Target, a pathogenicity island protein from Bacillota: MSQVKSKFAEIPTHYDTKDVCRIVNIKQHMLYMKHGLFPVDMYYSKGLLVYVYDKAESEECYKKWCERTLE

Starting antibody Fv, numbered sequentially along each chain: VH: QVQLQQSGPGLVKPSQTLSLTCGISGDSITRIGIFWNWLRQSPSRGLEWLGRTFIFVSVHNDYAVSMKSRITINPDTSRNQFSLQLNSVTPEDTAVYYCARSILSEFDDPSTALDVWGRGTLVTVSS VL: QSVLTQPPSASGTPGQRVTISCSGSSSNIEDTDVNWYQQVPGKPPKLLIYYNNQRASGVSDRFSGSKSGTSASLAISGLQSEDEADYYCEAQISGSPEAVFGGGTKLTVL

Computed backbone of the complex, before any changes:
């Protein structure tokens, strides 16, 4: 039986709030990854999967998401 | 509990610049997922969205296509407020101007809804 | 001229159900989400319905929204005199953050 291995095993679990953005929107997350962004961490909280992104790296995608032009 | 307080002159002469300010209490202009909007309402044109500002790393602005050449919206993080400047006004710019907050939806689409409104400021453009 | 089309007026008697329509196109209502606002004379608009059918906080369950294709509808059941107001639909333009509004519907409670 083969085992799938996590790509997040070495991602830090503590972040300064000013350095990251936390999102819970699955479509937003999938579009970020399509554009070459990868979360620095993911965790479960209060019934939601939370995706943690580097804020500065995500600025362009966040802008396009809010403009409704991220595809 | 969130409140928006508008201020600015109610009379502006043609060709001058309309300037309004919206103060925010009970929320922060830097809160992620929140947008700070200006709208206006007149009997002849109804409700019109003029544009918005939000801060994510840097300042971002979106403007209505019809307004892009004349409008500027600026956030002021130190005073927790945002402003509207509309250049080269004509009598057709006479309207009640509103500032309003909108929230980015957590649903599948990046939908927004205007959930908090200022009381409105009548601006008359007349010589 | 508004991008979204609403009837200029609607009426009903206390206790009845009234619907207000909002017609748009594939480039706004169909592709985006519809919000509804109530405006009592002399007051700013107040959010009633967002994301097509979600009630804003504190809004009575007598208000409901729906969307089908290029059209949306606001329904008010158990009509009351305080429901007398102007009602506006709003959507965004496809591929844009720009909001567009209907021309408004003046609801009279007879």
């Amino acid at each position: 039986m083969s085992q799938v291995k996590s790509k997040f095993a070495e991602i830090p679990t503590h972040y300064d709030t000013k350095d990251v953005c936390r999102i819970v929107n699955i479509k937003q997350h999938m579009l970020y990854m399509k554009h070459g962004l990868f979360p620095v961490d993911m965790y479960y909280s209060k019934g939601l999967l939370v995706y943690v992104y580097d804020k500065a790296e995500s600025e362009e995608c966040y802008k396009k998401w809010c403009e409704r032009t991220l595809e | 509990q969130v409140q928006l307080q508008q201020s600015g002159p109610g009379l502006v002469k043609p060709s001058q610049t309309l300037s309004l300010t919206c103060g925010i209490s009970g929320d922060s202009i830097t809160r992620i997922g929140i947008f700070w909007n200006w709208l206006r309402q007149s009997p002849s044109r109804g409700l019109e969205w003029l544009g918005r500002t939000f801060i994510f790393v840097s300042v971002h602005n979106d403007y209505a296509v019809s307004m892009k050449s004349r409008i500027t919206i600026n956030p002021d993080t130190s005073r927790n407020q945002f402003s509207l400047q509309l250049n080269s006004v004509t009598p057709e710019d006479t309207a009640v101007y509103y500032c309003a907050r909108s929230i980015l939806s957590e649903f599948d689409d990046p939908s927004t809804a205007l959930d908090v409104w200022g009381r409105g400021t009548l601006v008359t453009v007349s010589s | 001229q508004s991008v979204l089309t609403q009837p200029p007026s609607a009426s009903g008697t206390p206790g009845q159900r009234v619907t207000i329509s909002c017609s748009g196109s594939s480039s706004n209502i169909e592709d985006t989400d519809v919000n509804w606002y109530q405006q009592v004379p002399g007051k700013p608009p107040k959010l009633l319905i967002y994301y097509n059918n979600q009630r804003a906080s504190g809004v009575s369950d007598r208000f409901s929204g729906s969307k089908s294709g290029t059209s949306a509808s606001l329904a008010i059941s158990g009509l009351q005199s305080e429901d007398e107001a102007d009602y506006y639909c709003e959507a965004q333009i496809s591929g844009s953050p720009e909001a567009v509004f209907g021309g408004g519907t003046k609801l009279t409670v007879l």

The site lay mainly along the target's helical stretch from K55 to E67, with the following loop and a patch around C21 and N25. Heavy-chain CDR-H2 covered target K55, E59 and Y62, CDR-H3 reached N25 and W65, and the light chain met E67 and R68. All structures and outcomes here are model predictions, untested by experiment. The starting design was the initial reference.

The first variant combined heavy-chain R52M and light-chain S96E. The arginine had hydrogen-bonded to the backbone of target C66, and the serine had paired backbone to backbone with target E67. It ranked far worse and could not be placed reliably. Methionine cannot donate that hydrogen bond, and a glutamate beside E67 may have been repelled.

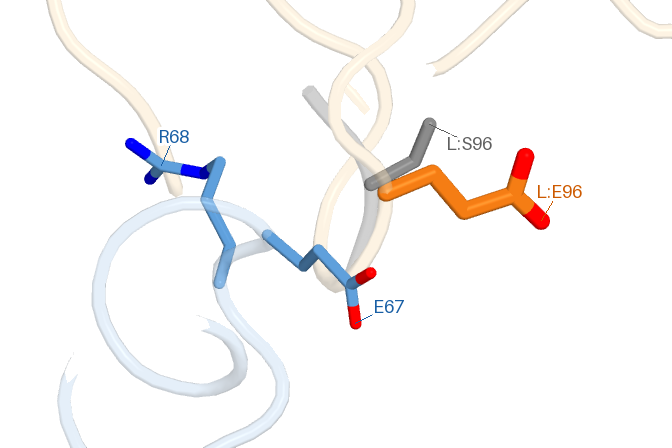
Light-chain S96E overlaid on the earlier pose, with the old side chain gray, the new one orange, and target E67 and R68 blue. The close-ups each come from a single predicted structure, whose polar contacts are dashed; some don't hold up in repeat predictions, and the text doesn't count them.

Heavy-chain F56P came with light-chain T32I and S96A. The phenylalanine had nestled among target C21, K55, E59 and Y62, while the threonine touched R68 and the serine held the E67 backbone. Computed binding dropped steeply, leaving no trustworthy pose. Proline would remove a broad aromatic surface and constrain the loop, though the other swaps may have contributed.

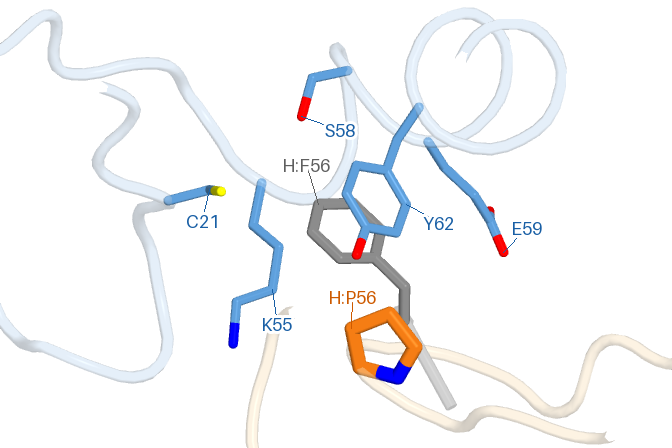
Heavy-chain F56P overlaid on the earlier pose, near target C21, K55, E59 and Y62.

Heavy-chain G33I and S58K replaced a glycine whose backbone bonded to target Y62 and a serine that held E59 through backbone and side chain. This variant ranked worse. The lysine only rested against E59, the isoleucine grazed Y62, and hydrogen bonds to target N25, C66 and E67 disappeared. New contacts from heavy-chain I32 and L104 apparently did not compensate, and opposite charges did not guarantee a salt bridge.

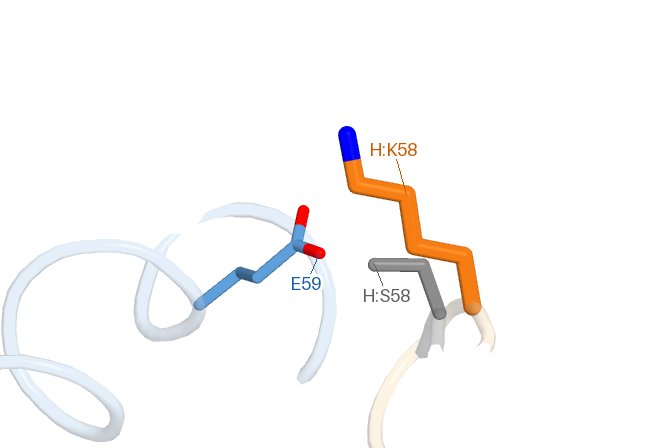
Heavy-chain S58K beside target E59.

Next came heavy-chain H60Q and P110W. The histidine had bonded to target E59 and touched K63; the proline had lain against W65 and R68. A much weaker binder was predicted, with no dependable pose. Tryptophan may have been too bulky for the proline's place, but the swaps were not separated.

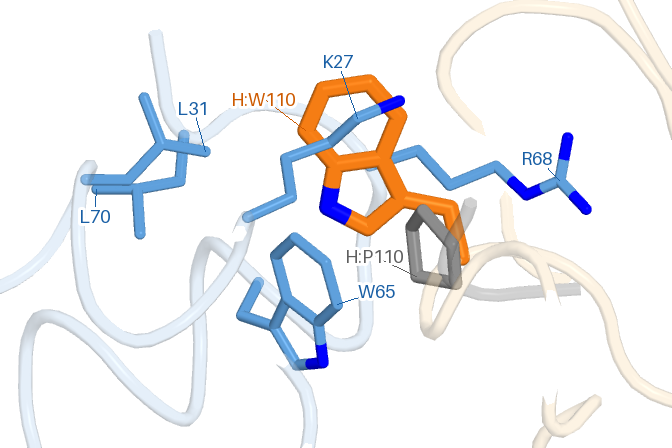
Heavy-chain P110W with target K27, W65 and R68.

Heavy-chain S58T, at the serine bonded to target E59, was paired with light-chain P97R, at a proline resting on E67. Computed binding went down. Threonine kept the E59 bonds, and arginine touched E67 without forming a salt bridge. Bonds to the target C66 and E67 backbones were lost and the N25 contact moved to neighbouring CDR-H3 residues, suggesting a subtle shift in fit.

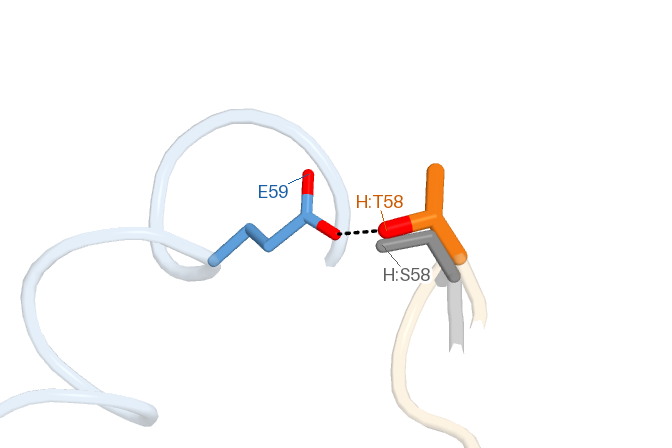
Heavy-chain S58T beside target E59.

Heavy-chain F56D and D109E changed the ring lying between target K55 and Y62 and an aspartate that brushed W65. The variant ranked far below the reference, and its placement was uncertain. Aspartate would give up the ring's packing and put negative charge near target E59, probably the larger disturbance.

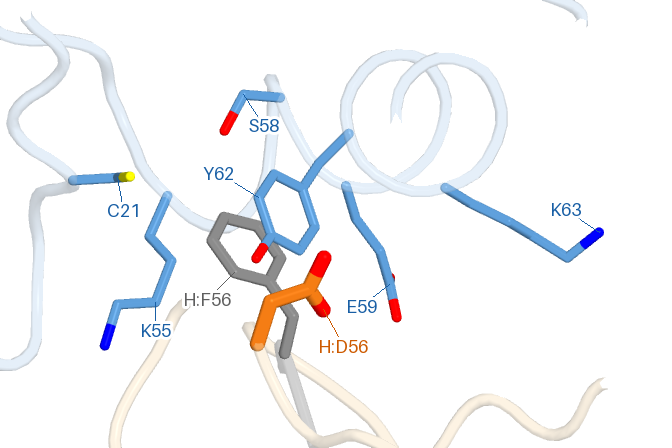
Heavy-chain F56D overlaid on the earlier pose, near target C21, K55, E59 and Y62.

With heavy-chain I32M and R52T, an isoleucine against target Y62 changed alongside the arginine bonded to C66. Computed binding fell sharply, and no reliable complex emerged. Threonine is probably too short to reach the C66 backbone; methionine's share is unknown.

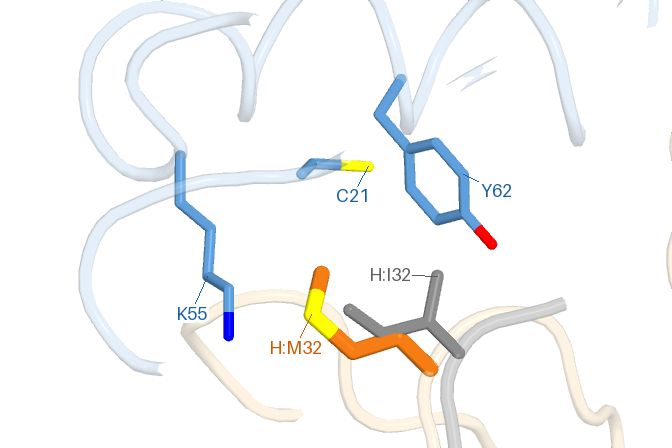
Heavy-chain I32M overlaid on the earlier pose, near target C21, K55 and Y62.

Heavy-chain R52K and V57L were tried with light-chain G95E. Besides the arginine's bond to target C66, the valine had touched K55 and E59, and the glycine had skimmed E67, R68 and T69. This ranked far worse, without a credible pose. Lysine keeps the charge but lacks arginine's reach and bonding geometry, while the glutamate would have approached acidic E67.

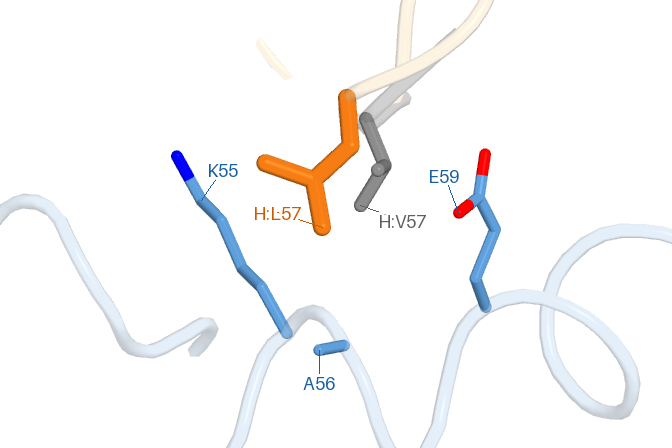
Heavy-chain V57L with target K55, A56 and E59.

Heavy-chain L104Y and light-chain P97L altered a leucine at the edge of target Y62 and the proline on E67. The ranking was essentially unchanged, so the reference stayed. The tyrosine found no stable partner, and the new leucine still touched E67. The heavy-chain R52 bond and some packing on target R68 were lost, perhaps offset by CDR-H3 contacts with N25 and C66.

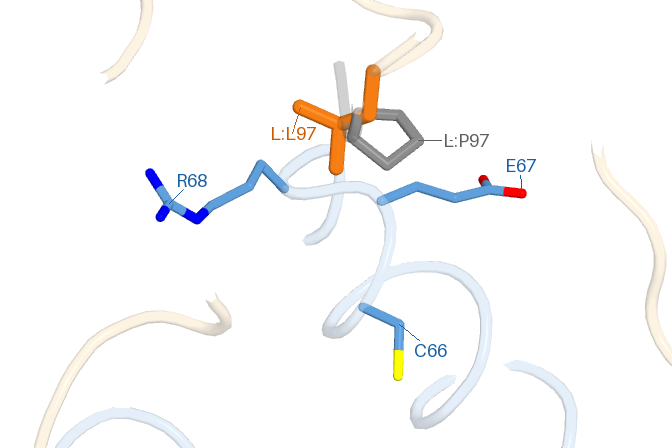
Light-chain P97L with target C66, E67 and R68.

Heavy-chain I32T and F56Y changed neighbours of target Y62, the phenylalanine also touching C21, K55 and E59. The variant ranked better and became the reference. Tyrosine kept the ring's contacts and added a hydrogen bond to target S58; threonine stayed against Y62 and bonded to K55. Each hydroxyl seems to have found a polar partner without sacrificing packing, though their separate contributions are unknown.

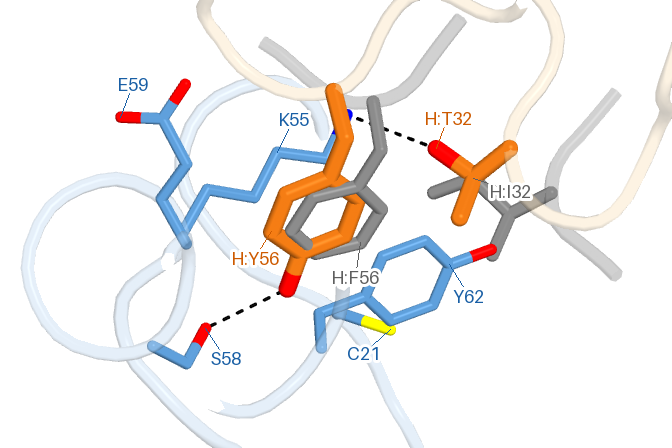
Heavy-chain F56Y and I32T with target C21, K55, S58, E59 and Y62.

Heavy-chain F54I, Y56A and S111E then replaced a ring against target Y62, the newly installed tyrosine, and a serine just reaching R68. The expected binder was far weaker, with no convincing pose. Stripping both rings from around Y62 was the likeliest cause.

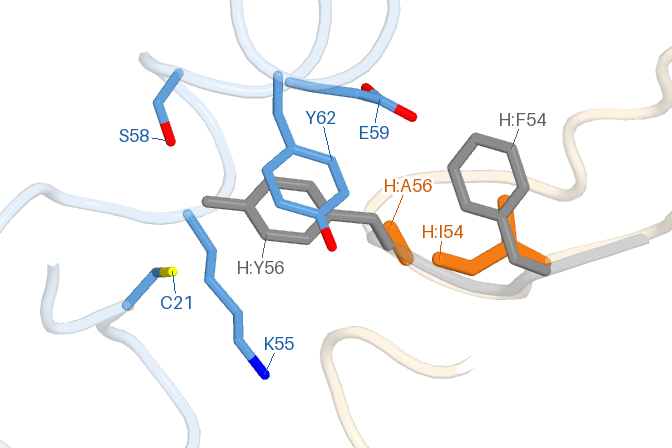
Heavy-chain Y56A and F54I overlaid on the earlier pose, near target C21, K55, S58, E59 and Y62.

Heavy-chain I34L, H60F and L104M involved an isoleucine without lasting target contact, the histidine bonded to E59, and a leucine skirting Y62, W65 and C66. Computed binding held about level, and the reference was kept. Phenylalanine lost the hydrogen bond but still lay against E59 and K63, methionine met C66, and the new leucine stayed uninvolved. Heavy-chain gains, including a V57 backbone bond to target E59, may have balanced lost light-chain bonds to E67 and R68.

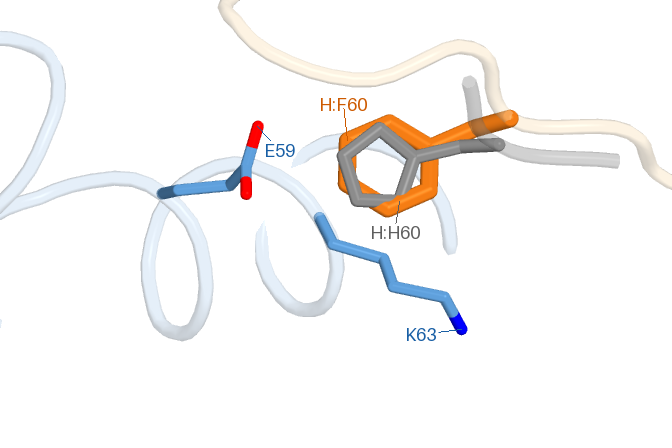
Heavy-chain H60F with target E59 and K63.

Heavy-chain S102A changed a residue with no persistent target contact, while light-chain G95R replaced the glycine skimming target E67 to T69. Computed binding went up, and both swaps entered the reference. The arginine formed a salt bridge with target E71, at the chain's end. That long reach is the visible explanation, although the alanine, still making no contact, could have influenced CDR-H3 shape.

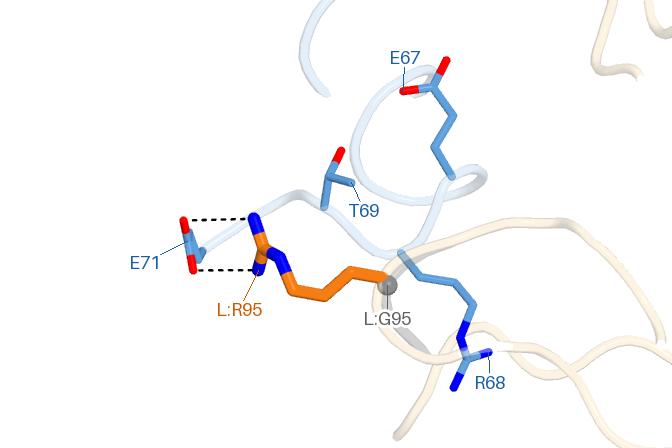
Light-chain G95R with target E67, R68, T69 and E71.

Heavy-chain Y56V and F107V came with light-chain Q92W. The tyrosine had occupied its site by target Y62, the phenylalanine now lay on V24 and L48, and the glutamine touched R68. The variant ranked far worse. Heavy-chain V56 retained K55, E59 and Y62 but lost target C21 and S58; V107 traded its hydrophobic contacts for a backbone bond to N25; the tryptophan had no stable partner. The valines probably covered too little surface.

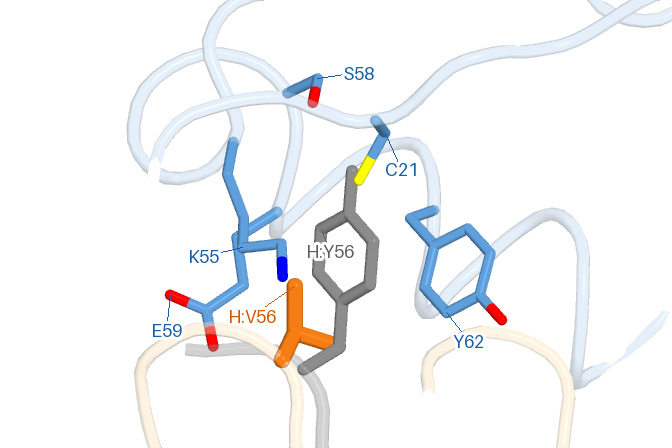
Heavy-chain Y56V with target C21, K55, S58, E59 and Y62.

Heavy-chain G33Y and R52K, with light-chain R95S, changed residues bonded to target Y62, C66 and E71, respectively. A weaker binder was expected. Tyrosine kept the backbone bond, packed against Y62 and C66, and bonded to target Q28. However, lysine made no lasting contact, serine merely brushed T69, and light-chain contacts with E67 and R68 were lost. Those losses apparently outweighed the added ring.

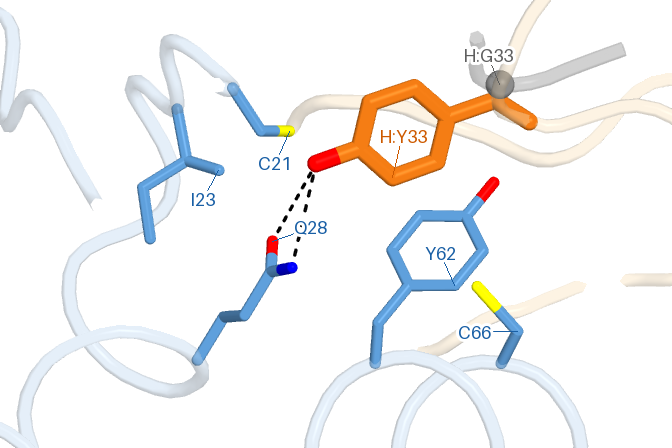
Heavy-chain G33Y with target Q28, Y62 and C66.

Heavy-chain G33L and light-chain R95T revisited the glycine at target Y62 and the arginine paired with E71. The result ranked about even with the reference, which was retained. Leucine preserved the backbone bond and added packing on Y62, while threonine gave up the salt bridge. That packing, and a new bond from heavy-chain S111 to target R68, may have compensated, so the bridge did not look indispensable.

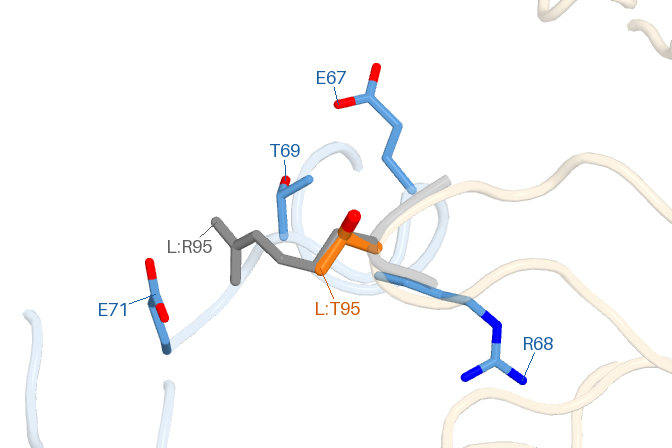
Light-chain R95T with target E67, R68, T69 and E71.

Heavy-chain A113R was combined with light-chain D31K and D33K. Only light-chain D31 had approached the target, grazing R68. This variant ranked better and became the reference. Light-chain K31 still only grazed R68, and the other new residues stayed out of contact; heavy-chain L104 settled on target Y62, while E106 left V24. These contacts do not explain the gain, which might reflect loop shape or longer-range electrostatics.

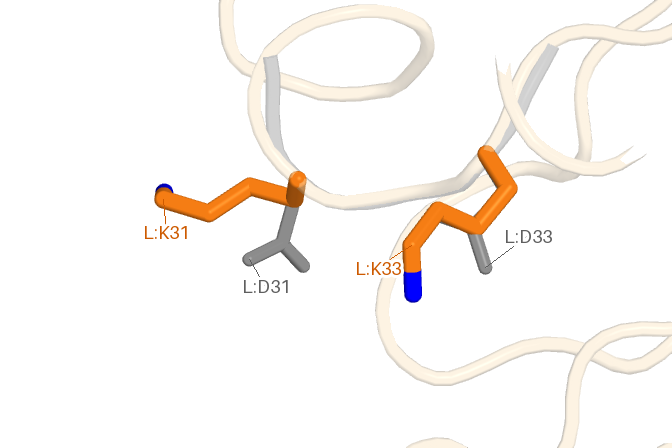
Light-chain D31K and D33K, with no target residue close enough to be drawn.

That design was the best overall, ranking far above the start with a confidently predicted interface. It carried heavy-chain I32T, F56Y, S102A and A113R, and light-chain D31K, D33K and G95R.

Final sequence: VH: QVQLQQSGPGLVKPSQTLSLTCGISGDSITRTGIFWNWLRQSPSRGLEWLGRTFIYVSVHNDYAVSMKSRITINPDTSRNQFSLQLNSVTPEDTAVYYCARAILSEFDDPSTRLDVWGRGTLVTVSS VL: QSVLTQPPSASGTPGQRVTISCSGSSSNIEKTKVNWYQQVPGKPPKLLIYYNNQRASGVSDRFSGSKSGTSASLAISGLQSEDEADYYCEAQISRSPEAVFGGGTKLTVL

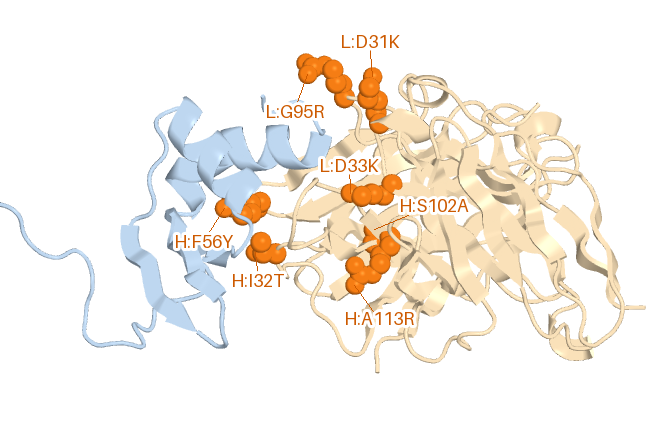
The final complex, target pale blue and binder pale orange, with side chains that differ from the start as orange spheres.

The predictions favor aromatic cover around target Y62: phenylalanine at heavy-chain 54 and tyrosine at 56, whose hydroxyl reaches target S58, with threonine at heavy-chain 32 meeting K55. They favor serine at heavy-chain 58 for target E59, and arginine at heavy-chain 52 for the C66 backbone; every variant replacing that arginine ranked worse, though always with other swaps. In CDR-H3, F107 against target V24 and L48, and compact P110 against W65 and R68, appear worth keeping.

On the light chain, the predictions favor keeping Q92 at target R68 and S96 at the E67 backbone, with arginine at 95 a plausible but replaceable partner for E71. Added positive charge outside direct contact accompanied a gain, for unclear reasons. They argue against a nonaromatic residue at heavy-chain 56 and, more tentatively, against bulk at heavy-chain 110 or new acidic side chains near target E59 and E67.